Designing a minibinder against S100-A15A

The target was Protein S100-A15A from Boreoeutheria.

Target sequence: MPDTPVEDSLFQIIHCFHHYAAREGDVETLSLEELKALLLDSVPRFMDTLGRRQPYYITELFRAADKNKDNQICFDEFLYILGKLVKDYHLQFHRQLCAHYCVQHSLY

Starting binder sequence: DKEITKRLLFNIFKLFAYYIIMGGEMDNPFTEVLREEFPGISREYALFFMLSMAEELLDDEELEELKRTIEEFKRRRS

This is the structural model for those sequences.
Amino acid sequence: MPDTPVEDSLFQIIHCFHHYAAREGDVETLSLEELKALLLDSVPRFMDTLGRRQPYYITELFRAADKNKDNQICFDEFLYILGKLVKDYHLQFHRQLCAHYCVQHSLY
Amino acid sequence: DKEITKRLLFNIFKLFAYYIIMGGEMDNPFTEVLREEFPGISREYALFFMLSMAEELLDDEELEELKRTIEEFKRRRS
């Protein structure tokens, strides 16, 4: 097993998380501002698209992921945020993609 | 730092693809989010949606690397 692509991806995601979390405050968690900076640097088109349609989208996503309401995001909560972000962006195209293939099974 | 963040999406998609293809775990963050919105979605549809997103967001080199990695995961599963 020369490559462990999952381990490599996890390490790089963890590294990115800690790079931003270490900026201020608790170095093991992200504040809202650190999360915003990470996302603006990583997925600027995503932020531009969603921010135009849903003001405060990242703030609401942060609040939903902050389950213990300490205004900090641990790594597990960060993974939830990433999954939700990908899903929400994809949802804007989901009905178009699904319509071409699933029209005969339509739920419309 | 742009170098650190430049590959973040790529690594997210690779991890997501792994869980879609290889996952027997019900409670990981990526599959939990996916099933919450799309109960009963097939693995093939989940990969299709993910690749549609990757095609929009990744550069050509990252996309080709992701596709190769997905084929490797499929080989290991079978």

Every structure and outcome described here came from a structure prediction model, and nothing was measured in the lab.

Trial 1, R7K/E37Q/F38V, ranked lower than the starting design, which remained the baseline. It swapped one positive side chain for another in the binder's first helix, and removed a negative charge and an aromatic ring from a loop. Neither design could be placed on the target with confidence, so there were no reliable contacts to explain the drop.

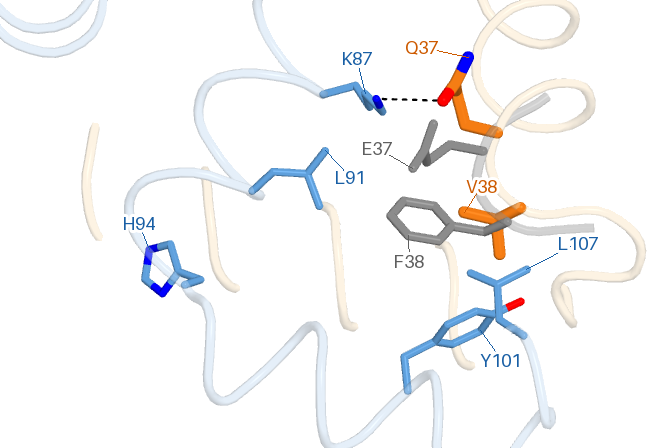
E37Q and F38V near target Lys87, Leu91 and His94, with old side chains in gray, new ones in orange and target residues in blue. Throughout, dashed lines are the polar contacts of just the one model drawn; the text follows the consensus of the predictions, so the two can differ.

F10V/M26I/E37R, in trial 2, also ranked lower. Binder Phe10 in the first helix became a smaller valine, while in the loops Met26 became a branched isoleucine and Glu37 reversed its charge. The binding position stayed uncertain, and no single replacement could be blamed.

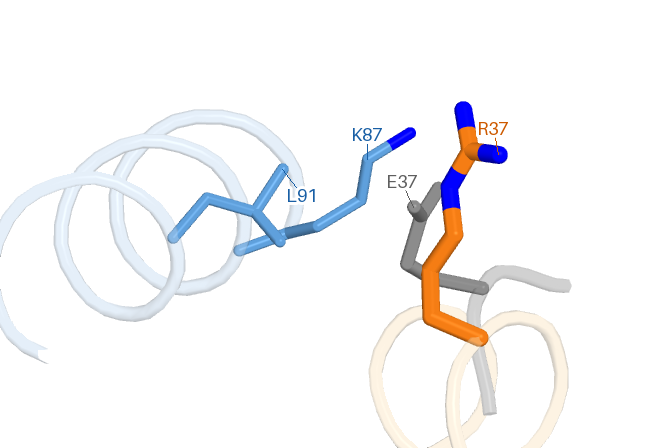
E37R with target Lys87 and Leu91.

Trial 3 tested L9N/E36V/L57V and fell below the baseline. The replacements, one in each of the binder's first three helices, all brought in residues less suited to a helix. That may have been the cost, though no dependable interface was available to check it against.

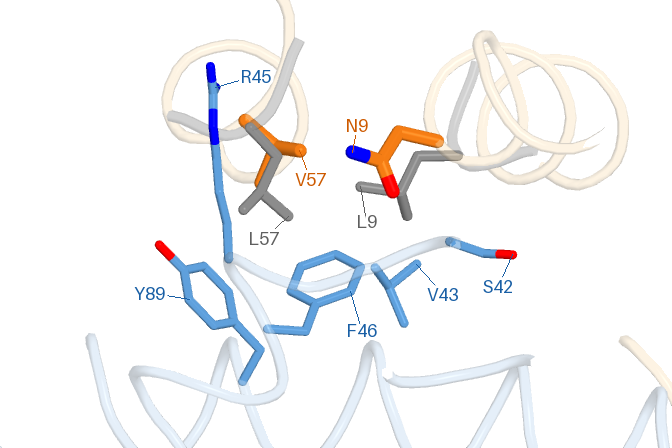
L57V and L9N beside target Ser42, Val43, Arg45, Phe46 and Tyr89.

In trial 4, R7M/F48R ranked lower. The pair took a positive charge off the binder's first helix and put one on the third, in place of an aromatic ring. The docking remained unresolved, and the two effects could not be separated.

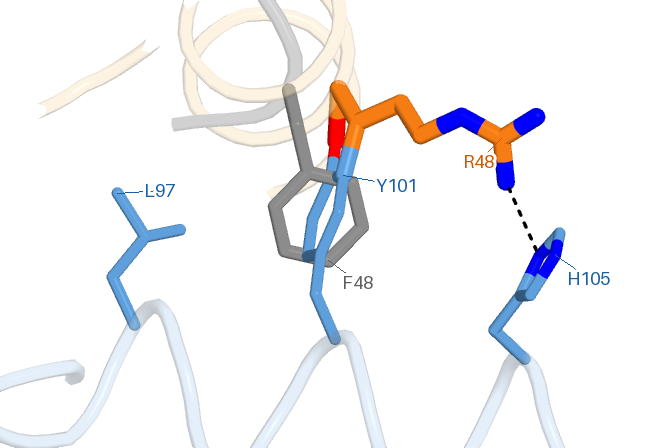
F48R with target Leu97, Tyr101 and His105.

M53Q, alone in trial 5, left the ranking about level and was not kept. Glutamine is close to methionine in length but ends in a polar amide. With the binder still lacking a clear site, this said little about what its third helix would need at an interface.

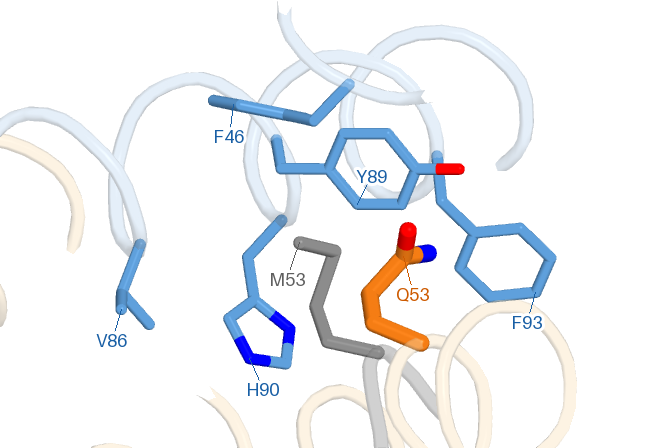
M53Q among target Phe46, Val86, Tyr89, His90 and Phe93.

Trial 6, F38I/E56W/L57R, ranked lower. The binder's loop lost the Phe38 ring, and its third helix traded an acid for a bulky tryptophan and a leucine for a charged arginine. No trustworthy contacts emerged to account for the result.

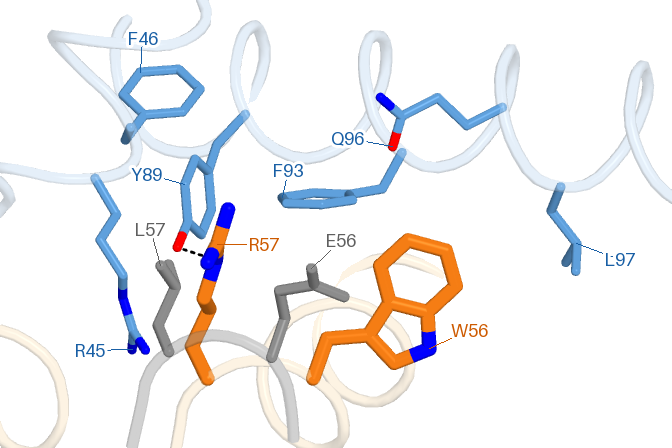
L57R and E56W with target Arg45, Phe46, Tyr89 and Phe93.

R7I/V33S/S52D made essentially no difference to the ranking in trial 7. The binder's first helix became more hydrophobic and its second and third more polar, but its placement was still in doubt. The baseline stayed as it was.

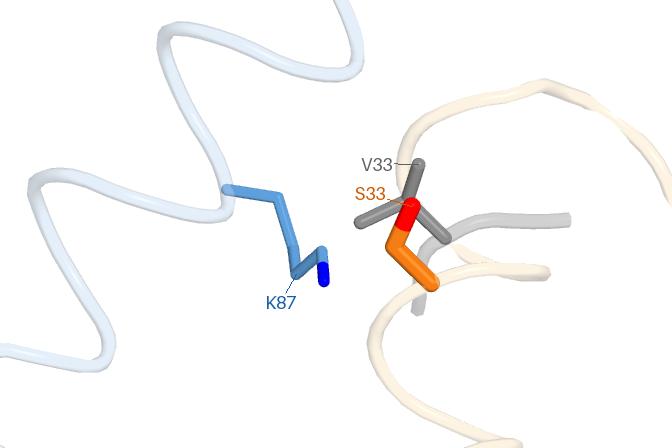
V33S near target Lys87, with the old binder laid onto the new pose.

Trial 8 paired L8F/E56R and ranked about the same as the baseline. It enlarged binder Leu8 in the first helix to an aromatic residue and reversed a charge in the third. The combination produced no convincing complex and was set aside.

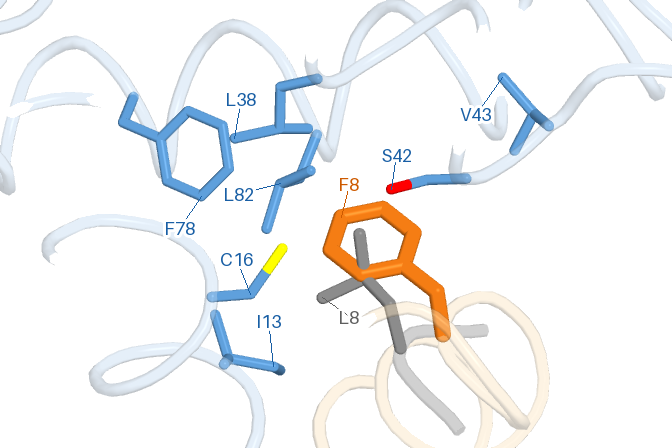
L8F among target Ile13, Cys16, Leu38, Ser42, Val43, Phe78 and Leu82.

In trial 9, L15R ranked lower. Because it was a single replacement, the loss belonged to putting a long, charged side chain in place of a leucine in the binder's first helix. The position may prefer a hydrophobic residue, but the uncertain structures could not show why.

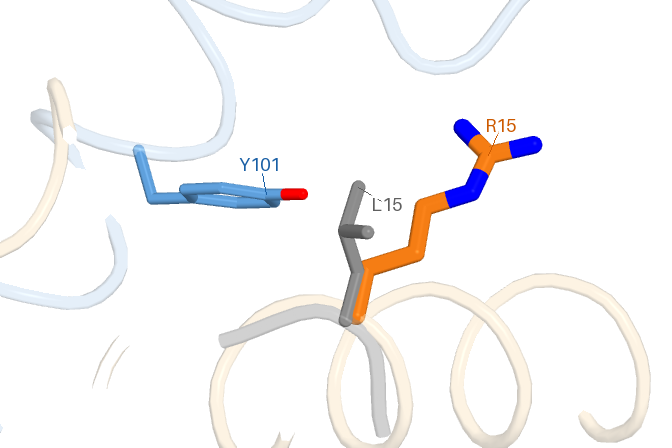
L15R near target Tyr101, with the old binder overlaid on the new pose.

I4L/E36A/F48M came in below the baseline in trial 10. These were fairly mild replacements in the binder's first three helices: a reshaped hydrophobic side chain, a trimmed acid and a flexible chain in place of a ring. Again there was no settled interface to explain the outcome.

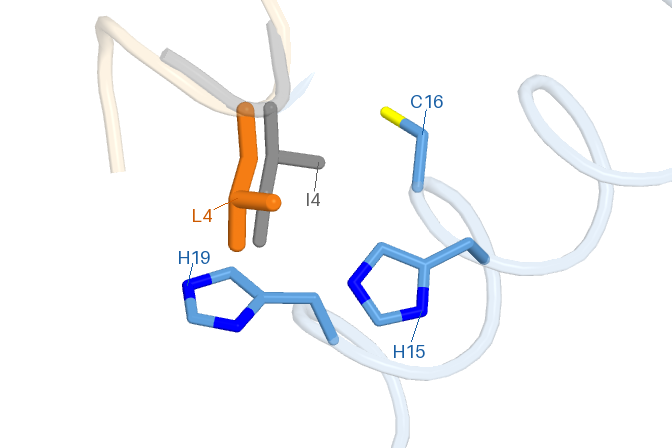
I4L beside target His15, Cys16 and His19.

Trial 11, L8N/K14D/F48R, ranked lower too. Two hydrophobic binder residues became polar or charged, and Lys14 in the first helix turned acidic. The binder found no clear site, and the starting design remained the baseline.

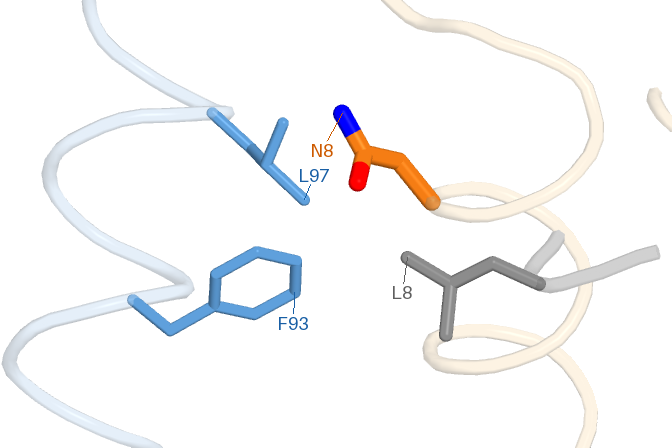
L8N with target Phe93 and Leu97, the old binder superimposed on the new pose.

In trial 12, D1S/L8F/K14I was predicted to strengthen binding greatly, and all three replacements entered the baseline. Where the placement had been uncertain, there were now definite contacts. Binder Phe8, in the first helix, nestled against target Cys16, Leu38, Ser42, Phe78 and Leu82, a mostly hydrophobic group well suited to a large, nonpolar ring. Further along that helix, binder Ile14 rested against target Ser9, while Ser1 at the binder's tip only grazed target Tyr20 and Asp41.

Phe8 looked like an anchor, but it could not take the credit alone, since L8F had brought no gain alongside E56R. Either it needed help from Ser1 or Ile14, or Arg56 had cancelled its benefit.

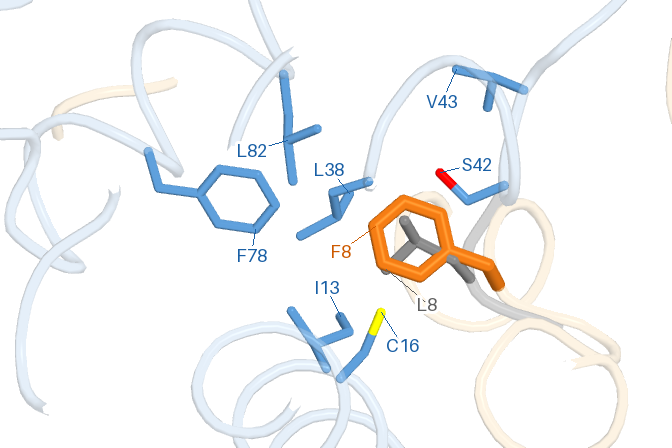
L8F surrounded by target Ile13, Cys16, Leu38, Ser42, Val43, Phe78 and Leu82.

Trial 13 applied F48R on its own, ranked higher and became the baseline. Neither the old phenylalanine nor the new arginine, in the binder's third helix, made lasting contact with the target. The gains appeared elsewhere: binder Glu32 and Glu36 met target Tyr80, and binder Phe49 met target Lys87. The effect was probably indirect, perhaps a small adjustment in how the helices sat. F48R had also been part of two lower-ranked trials, so either its companions or the earlier baseline had hidden its value.

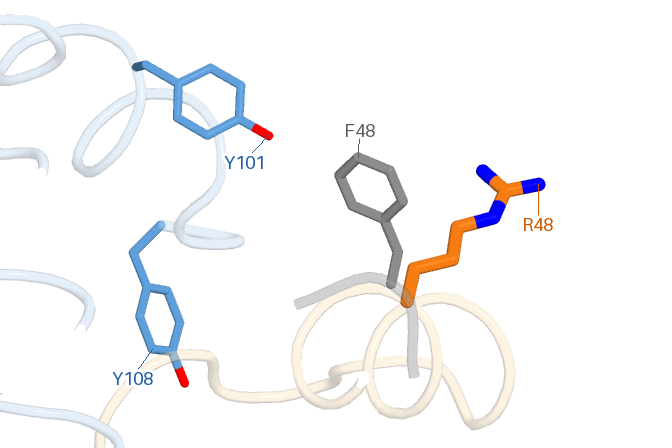
F48R with target Tyr101 and Tyr108.

F8P/G40E, in trial 14, was predicted to weaken binding sharply and was dropped. Binder Phe8 had filled the space among target Cys16, Leu38, Ser42, Phe78 and Leu82, whereas proline merely brushed Ser42. Binder Thr5 also lost target Asp41 and Ser42, and binder Ile12 lost target Ile13. A new hydrogen bond from binder Asn11 to target Gln12 did not make up for this.

Proline is small and interrupts a helix's backbone hydrogen bonding, which made it the likelier culprit. Binder position 40, in a loop, had no consistent target contact before or after, although a cost from losing its flexible glycine could not be excluded.

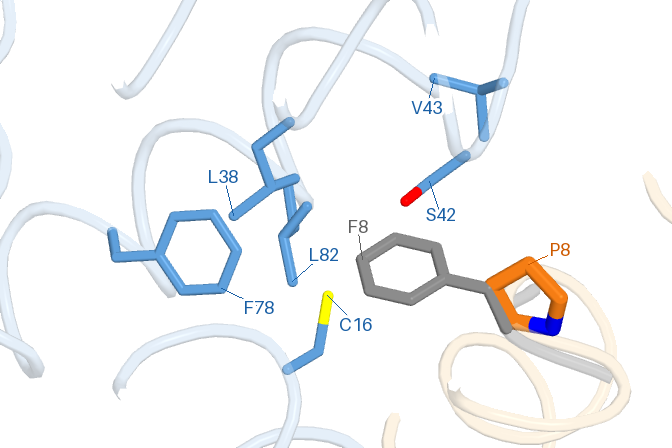
F8P with target Cys16, Leu38, Ser42, Val43, Phe78 and Leu82.

In trial 15, T5K ranked lower and the baseline held. Binder Thr5, about a helical turn from Phe8, had lain against target Asp41 and Ser42. Lysine kept only Asp41, and having an opposite charge nearby brought no net benefit. Binder Phe8 picked up target Val43 but lost Phe78, and the contacts of binder Ile12 with target Ile13 and binder Phe49 with target Lys87 disappeared. New contacts from binder Asn11 to target Gln12 and binder Tyr45 to target Tyr101 did not compensate. The compact threonine seemed to let the helix sit better than the long lysine did.

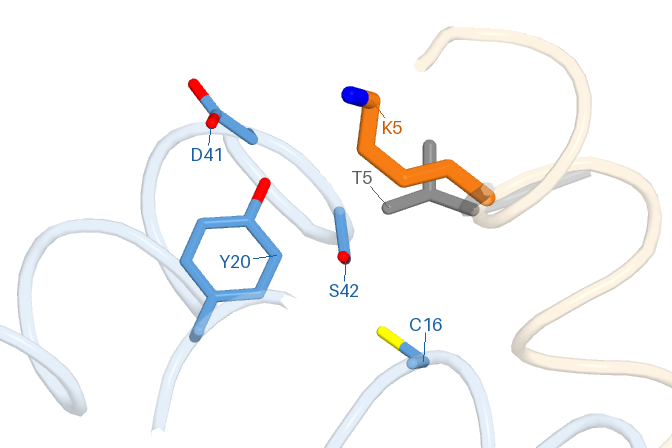
T5K beside target Cys16, Tyr20, Asp41 and Ser42.

Trial 16, L9T/F16Y, was predicted to strengthen binding, and both replacements were kept. Each made the binder's first helix more polar. Binder Leu9 had leaned on target Val43 and Phe46, while the smaller threonine only skimmed those residues and Ser42. Binder Phe16 had contacted target Leu82 and Gly83, whereas tyrosine, with its added hydroxyl, lay against Val86.

The whole binder also shifted. Its Thr5 reached target Tyr20, its Phe8 gained target Ile13 and Val43 while giving up Leu38, and its Ile12 left target Ile13 and Leu82. The gain may have come from this reseating, but neither replacement was tested alone.

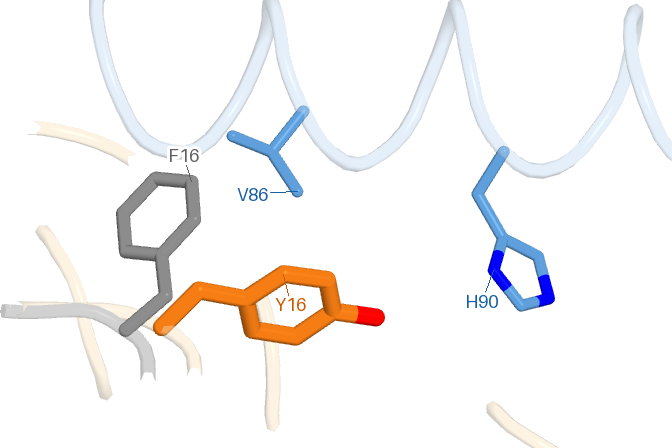
F16Y near target Val86 and His90, with the old binder laid onto the new pose.

That design, carrying D1S/L8F/L9T/K14I/F16Y/F48R, was the best overall. It ranked far higher than the start, and its interface was predicted with confidence.

Final binder sequence: SKEITKRFTFNIFILYAYYIIMGGEMDNPFTEVLREEFPGISREYALRFMLSMAEELLDDEELEELKRTIEEFKRRRS

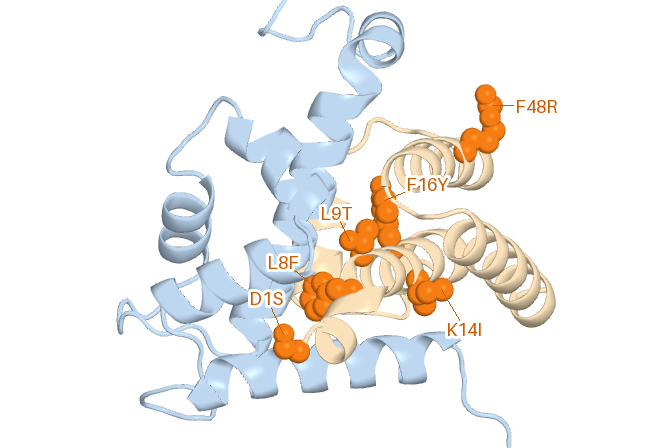
The whole final complex, with the target in pale blue, the binder in pale orange and the side chains that differ from the start as orange spheres.

For this target, the predictions favored a broad, largely hydrophobic interface built around the binder's first helix. They favored an aromatic ring at binder position 8, among target Ile13, Cys16, Ser42, Val43, Phe78 and Leu82, and a compact threonine at position 5 against target Tyr20, Asp41 and Ser42. Nonpolar binder residues lined the same helix, with Ile4 on target His15, Cys16 and His19, Ile14 on Ser9 and Leu15 on Ile13. Binder Asn11 supplied hydrogen bonds to target Ser9 and Gln12. Thr9 and Tyr16 in the binder were favored as a pair.

The rest of the modelled interface also relied mostly on nonpolar side chains, though their individual importance was not established. Binder Pro29, Phe30, Val33 and Leu34 covered the target stretch from Asp76 to Lys87, and binder Phe38 met target His90. Binder Phe49, Met53 and Leu57 lay across a ring-rich target surface including Phe46, Tyr89, His90, Phe93 and His94, and binder Tyr18, Thr69 and Phe73 sat against target Pro5 and Val6. Away from direct contact, arginine was preferred to phenylalanine at binder position 48.

The predictions argued against lysine at binder position 5, arginine at position 15 (tested only on the starting design) and, most likely, proline at position 8. In this run, they favored keeping the first helix intact and its ring seated in the target's hydrophobic pocket.